# Tuning a minibinder against a Bacteroidota SET domain protein

The binder covered a mixed surface on a SET domain-containing protein from Bacteroidota: a helix bearing phenylalanines, neighboring strands, and loops rich in acidic and polar residues. It was a helical, 90-residue minibinder that met this surface mainly through its third and fourth helices, with some contact from the second.

Target sequence (possibly one domain of the protein): MGTLLEIIQSPLHGKGVFATRNITRGEQLVTSHMVLVHVNENLPEVLATLQFPWTEEYDAICISDAGSFFNHSSQPNAKVDERDFENLIQTFVAKTDILKGTEITIYYNDAFEDFVNNF

Starting binder: MEELKELLERLRDMLDAGEENADIMAVAMEAFKVAKDEVDPEDEEQKQQFKKLIRFFRLQAAYVEDPDDIEERDVRKGIYLTEKFIEALQ

Modelled complex:
Amino acid sequence: MGTLLEIIQSPLHGKGVFATRNITRGEQLVTSHMVLVHVNENLPEVLATLQFPWTEEYDAICISDAGSFFNHSSQPNAKVDERDFENLIQTFVAKTDILKGTEITIYYNDAFEDFVNNF
Amino acid sequence: MEELKELLERLRDMLDAGEENADIMAVAMEAFKVAKDEVDPEDEEQKQQFKKLIRFFRLQAAYVEDPDDIEERDVRKGIYLTEKFIEALQ
Repeated sequence: MGTLLEIIQSPLHGKGVFATRNITRGEQLVTSHMVLVHVNENLPEVLATLQFPWTEEYDAICISDAGSFFNHSSQPNAKVDERDFENLIQTFVAKTDILKGTEITIYYNDAFEDFVNNF
Repeated sequence: MEELKELLERLRDMLDAGEENADIMAVAMEAFKVAKDEVDPEDEEQKQQFKKLIRFFRLQAAYVEDPDDIEERDVRKGIYLTEKFIEALQ
């Protein structure tokens, strides 16, 4: 496969994930291996912002791949495809065709953005 | 705090009664709005618990394109985090 994705500076926010070639709708982008963190853990802020909800008492972080670097868009070209709770895997897929060099984004509820920035 | 505790009990009752996950999550969102008015941003424990509620609701949308996709595990997490925030208020 070579390097399908690259993580570089983004005009949207910090680093972002970018396509290194044209990607077809439905193509798997990355399979992230998740590390569980109990919700009672207080992580340093830089790590706390990378957590995805998992189960009732656990969140999950992707440490070693692009999974934690997807930025938000209200018109995303990617999405979470599936969470595998038994094997601790989360898969992301292309929601649309993505041209080479395009930033790859997912949706999360930006109505809470003001609360995140103010706390 | 009384309104928030009443909402928590309502959430528990709705879950026990087998109400729709989307309806329960909507009440959890109302509890979050009340929690926003209750949080003391200078109290570190309250602040951390409130941030966990913020992150939960923000990222829940990444998995849900339709209210029918809301799962019971998500509702239980919302209830659990609401309970933890109430504990931090005390």

All structures and binding changes here were computed rather than measured, with each outcome reflecting how a structure prediction model judged that variant's interface. Every candidate was made by mutating the running best binder.

## 1. A61G + Y80R

The binder's Ala61, in helix 3, rested against target Tyr107 and Tyr108, while Tyr80, in helix 4, lay against target Val39, Glu56 and Glu57. The pair was computed to be favorable and became the running best.

Arg80 formed a salt bridge with target Glu57, and Gly61 only grazed target Tyr107. A positive charge plausibly suited this acidic loop, though neither mutation was tested alone.

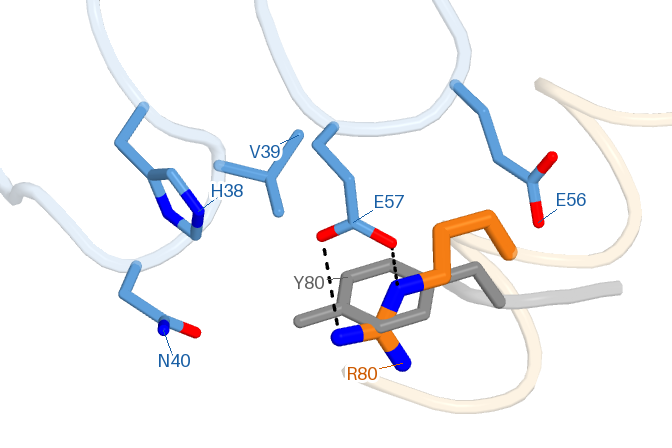
Y80R near target Val39, Glu56 and Glu57, with the old side chain gray, the new one orange and target residues blue. These views use one predicted model apiece and draw its polar contacts as dashes; the description keeps to bonds found in a majority of the models.

## 2. K51P + R73K

In helix 3, Lys51 paired with target Glu45 and touched target Phe119; in helix 4, Arg73 leaned on target Phe85. This candidate was predicted to bind far worse and was dropped.

It could not be placed reliably on the target, so its contacts were unknown. Proline probably disturbed the helix besides removing the charge, but R73K may have contributed.

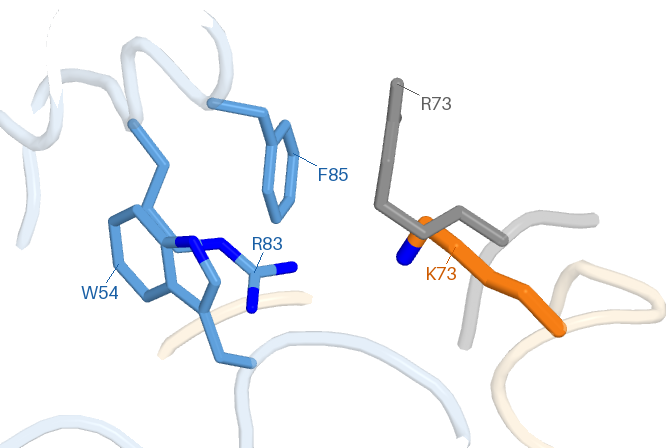
R73K beside target Trp54, Arg83 and Phe85.

## 3. K52H + R73Y

Lys52, in helix 3, hydrogen-bonded to the target's Gln51 and Glu41 backbone, and Arg73 met target Phe85. Replacing both was predicted to be very harmful, leaving the running best unchanged.

His52 bonded to the backbone of target Val39 instead, while Tyr73 touched target Arg83 and Phe85. Giving up two positive charges against an acidic target may have been costly.

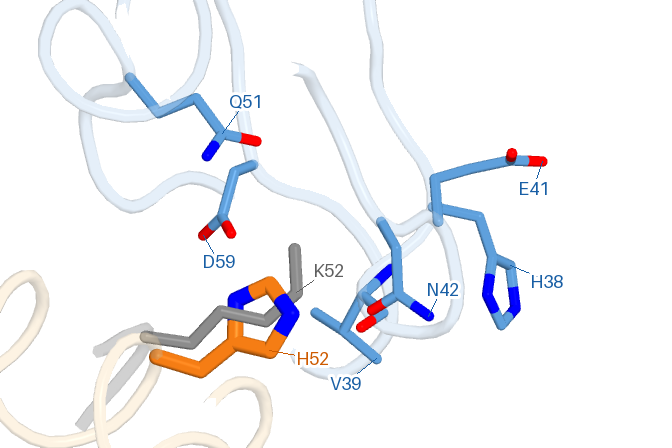
K52H among target Val39, Glu41, Asn42 and Gln51.

## 4. F32E + F57L

Phe32, in helix 2, contacted target Phe112 and Phe115, and Phe57, in helix 3, shared Phe112. The mutations were predicted to be harmless, but brought no gain and were not kept.

Neither new residue held a steady contact with the target, suggesting that these two rings were dispensable at this stage.

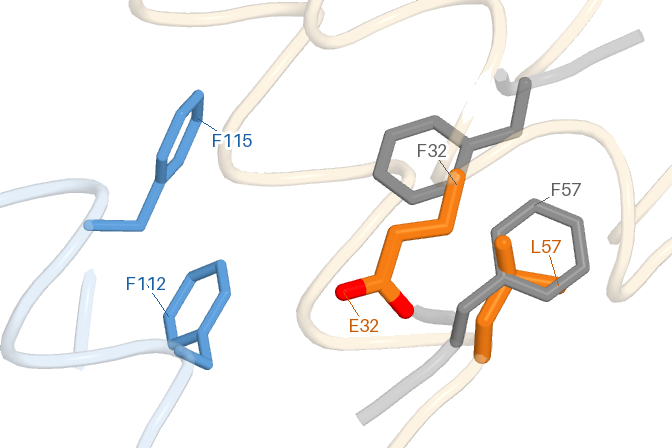
F32E + F57L opposite target Phe112 and Phe115.

## 5. E45K + F50K

Both positions lay in helix 3, where the binder's Glu45 hydrogen-bonded to target Asn42 and its Phe50 touched target Phe119. The change was computed to be neutral, and the running best stood.

Lys45 only brushed Asn42, and Lys50 found no lasting partner. A new bond from binder Gln48 to the target's Leu43 backbone may have offset the losses.

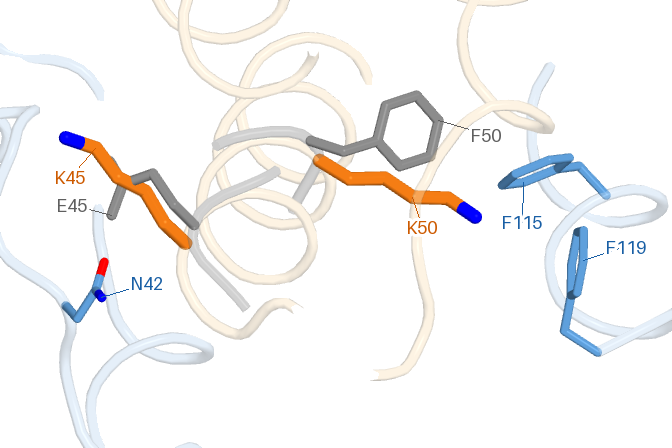
E45K + F50K with target Asn42, Phe115 and Phe119.

## 6. K77A

From helix 4, Lys77 formed a salt bridge with target Asp59 and hydrogen-bonded to the backbone of target Thr55 and Tyr58. Trimming it to alanine was computed to be strongly unfavorable, so lysine stayed.

No trustworthy bound arrangement emerged. As a lone mutation, this pointed to Lys77 as an anchor, probably because its amine satisfied an acid and backbone carbonyls together.

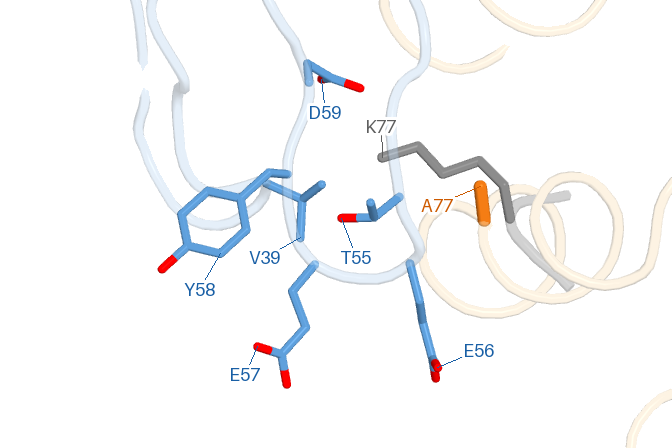
K77A near target Thr55, Tyr58 and Asp59.

## 7. Y63M + R80N

Tyr63, in helix 3, nestled among target Pro53, Val80 and Arg83 and hydrogen-bonded to target Gln90. Arg80 had its salt bridge to target Glu57. The candidate was predicted to bind worse and was set aside.

Met63 kept much of the packing but lost Gln90, and Asn80 touched only target Glu56. Either missing polar interaction could explain the decline.

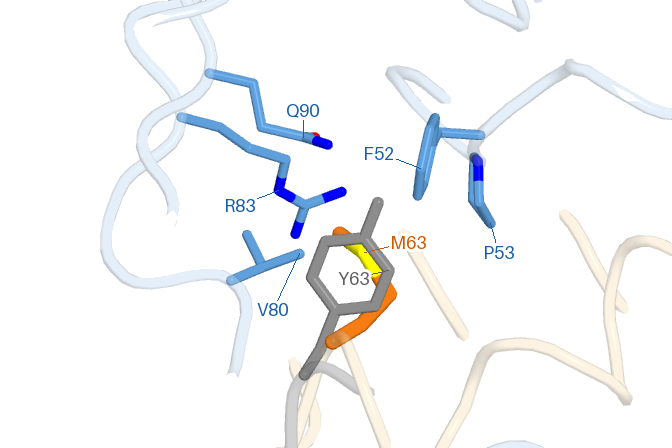
Y63M amid target Pro53, Val80, Arg83 and Gln90.

## 8. Q48D

Gln48, early in helix 3, sat against target Asn42. Aspartate there was predicted to be harmful and was not adopted.

Asp48 actually gained a hydrogen bond to Asn42, while binder Arg55 traded backbone bonds at target Thr49 and Gln51 for one at Ala48. That shift, or added negative charge near an acidic loop, may have outweighed the gain.

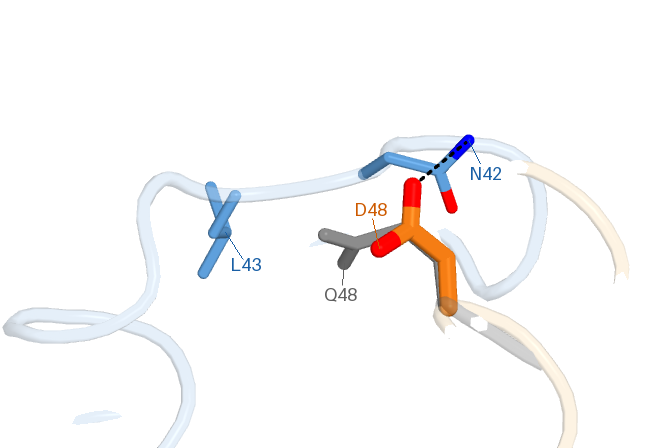
Q48D next to target Asn42 and Leu43.

## 9. F32H + D74S

Phe32 lay against target Phe112 and Phe115, and Asp74, in helix 4, paired with target Arg83. Predicted binding stayed about the same, so the running best was retained.

His32 merely skimmed both rings, and Ser74 made no persistent contact. The Asp74 salt bridge appeared expendable.

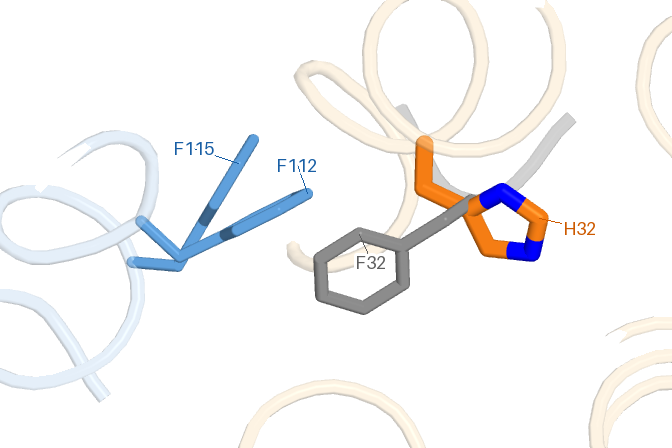
F32H facing target Phe112 and Phe115.

## 10. L59K

Leu59, in helix 3, was tucked against target Phe52, Pro53 and Tyr108. With lysine there, the design was predicted to bind far better and became the running best.

Lys59 kept those neighbors and added hydrogen bonds to the backbone of target Thr49 and Gln51. Its carbon chain apparently did leucine's job, while its amine reached carbonyls that leucine could not satisfy.

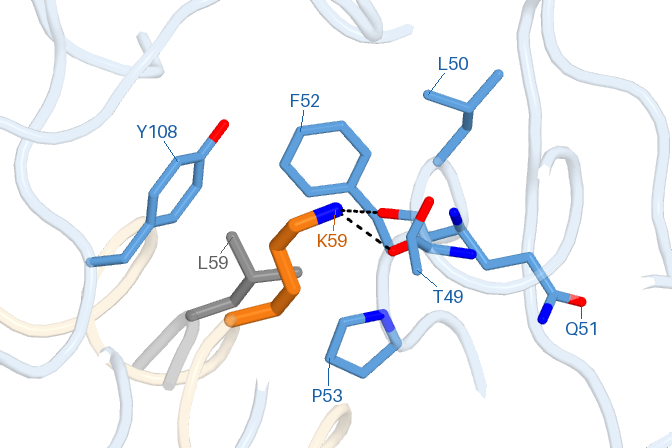
L59K with target Thr49, Gln51, Phe52, Pro53 and Tyr108.

## 11. K59R + Y63L

Lys59 held the contacts just described, while Tyr63 hydrogen-bonded to the target's Gln90 and Pro53 backbone. This combination was computed to be highly unfavorable and was discarded.

Arg59 preserved its backbone bonds but lost target Tyr108, and Leu63 lost its hydrogen bonds and its contact with target Phe52. A poorer fit at either position could have been responsible.

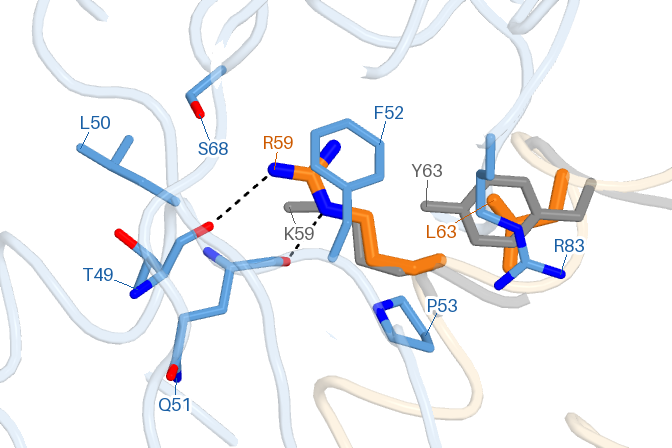
K59R + Y63L near target Thr49, Gln51, Phe52, Pro53 and Arg83.

## 12. K47I + R58Y

In helix 3, Lys47 touched target Phe119, and Arg58 lay along target Tyr108, Phe112 and Val116 while salt-bridging target Glu113. Together the mutations were predicted to be helpful, and both entered the running best.

Ile47 stayed on Phe119. The binder's Tyr58 gave up the salt bridge but kept its neighbors and also reached target His72 and Asn109. Broader aromatic packing, a greasier partner for Phe119, or both may have helped.

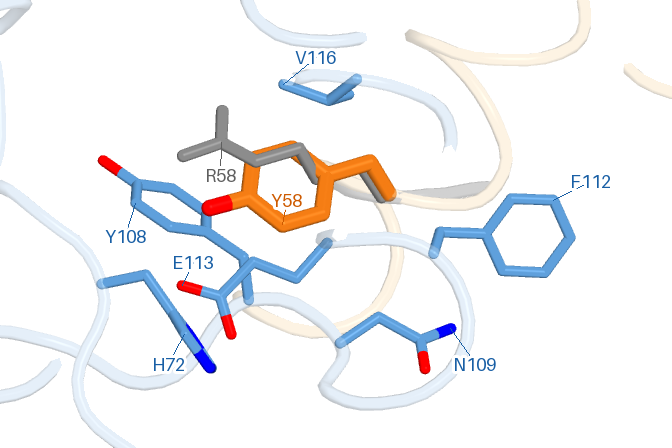
R58Y among target His72, Tyr108, Asn109, Phe112 and Glu113.

## 13. F32L

Phe32 still bridged target Phe112 and Phe115. The leucine variant was predicted to bind worse and went no further.

Leu32 retained only Phe112. Yet glutamate and histidine had shed more contact without penalty, so lost packing alone did not explain this. Their accompanying mutations or the earlier background may have mattered.

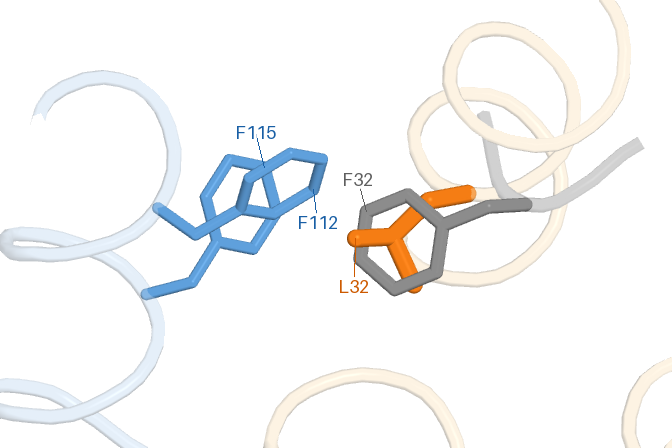
F32L alongside target Phe112 and Phe115.

## 14. F50V + F56Y

Within helix 3, Phe50 touched target Phe119 and Phe56 touched target Pro53. The pair was computed to be unfavorable, so both phenylalanines remained.

Val50 and Tyr56 kept the same partners, and the contacts offered no explanation.

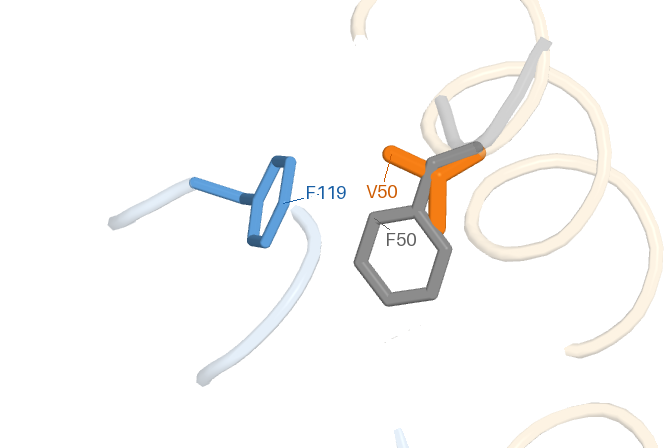
F50V beside target Phe119.

## 15. R55F + Y63Q

Arg55, in helix 3, rested on target Ala48, and Tyr63 occupied its site among target Phe52, Pro53, Val80, Arg83 and Gln90. This candidate was predicted to bind much worse and was rejected.

Phe55 contacted target Thr49 and Val116 instead. Gln63 gained hydrogen bonds but lost Val80, hinting that polar contacts could not replace the ring, although R55F confounded that reading.

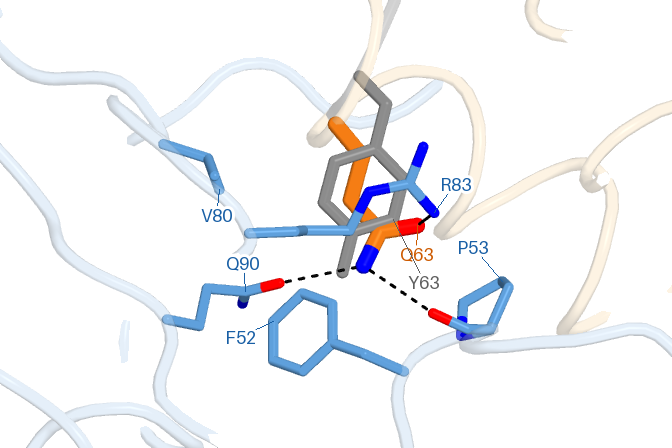
Y63Q surrounded by target Phe52, Pro53, Val80, Arg83 and Gln90.

## 16. K52R + R55F

Lys52 hydrogen-bonded to the target's Asn42 and its Val39 and Glu41 backbone, while Arg55 touched target Ala48. The mutations were predicted to be harmful and were not carried forward.

Arg52 preserved those bonds, and Phe55 again met target Thr49 and Val116. Binder Lys51 and Glu65 lost their salt bridges. R55F was a reasonable suspect, having appeared in two losing candidates, but was never isolated.

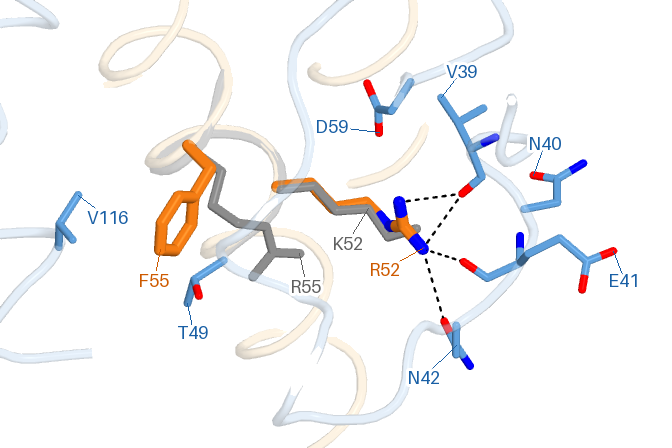
K52R + R55F with target Val39, Glu41, Asn42, Thr49 and Val116.

## The resulting design

The overall best was candidate 12, carrying K47I + R58Y + L59K + A61G + Y80R. It was predicted to bind far better than the start, with a confidently modelled interface.

Final binder: MEELKELLERLRDMLDAGEENADIMAVAMEAFKVAKDEVDPEDEEQIQQFKKLIRFFYKQGAYVEDPDDIEERDVRKGIRLTEKFIEALQ

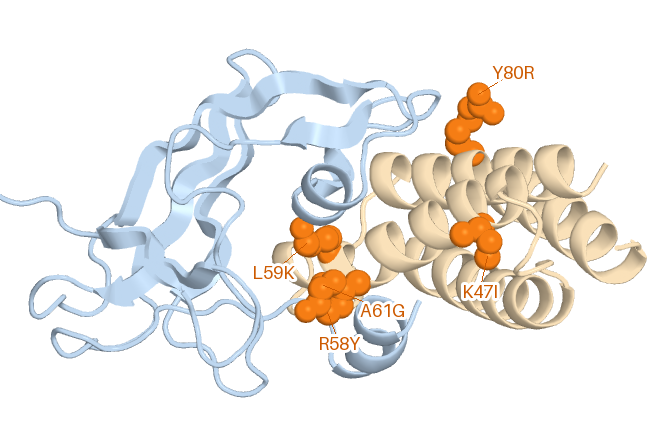
The final complex, with the target pale blue, the binder pale orange and side chains that differ from the start as orange spheres.

## What this target wants

The predictions most clearly favored lysines at binder positions 59 and 77, where long side chains could lie against the target and bond to its backbone. With less certainty, since the mutations came in pairs, they favored tyrosines at 58 and 63, isoleucine at 47 against target Phe119, and arginine at 80 beside target Glu57. They also leaned toward keeping the binder's Lys51, Lys52, Arg55 and Arg73.

Binder positions 32 and 50 tolerated some changes but not others, making phenylalanine the safer choice. The predictions argued against leucine at 32, aspartate at 48, probably proline within helix 3 or any replacement tried for Tyr63, and most directly against cutting back Lys77.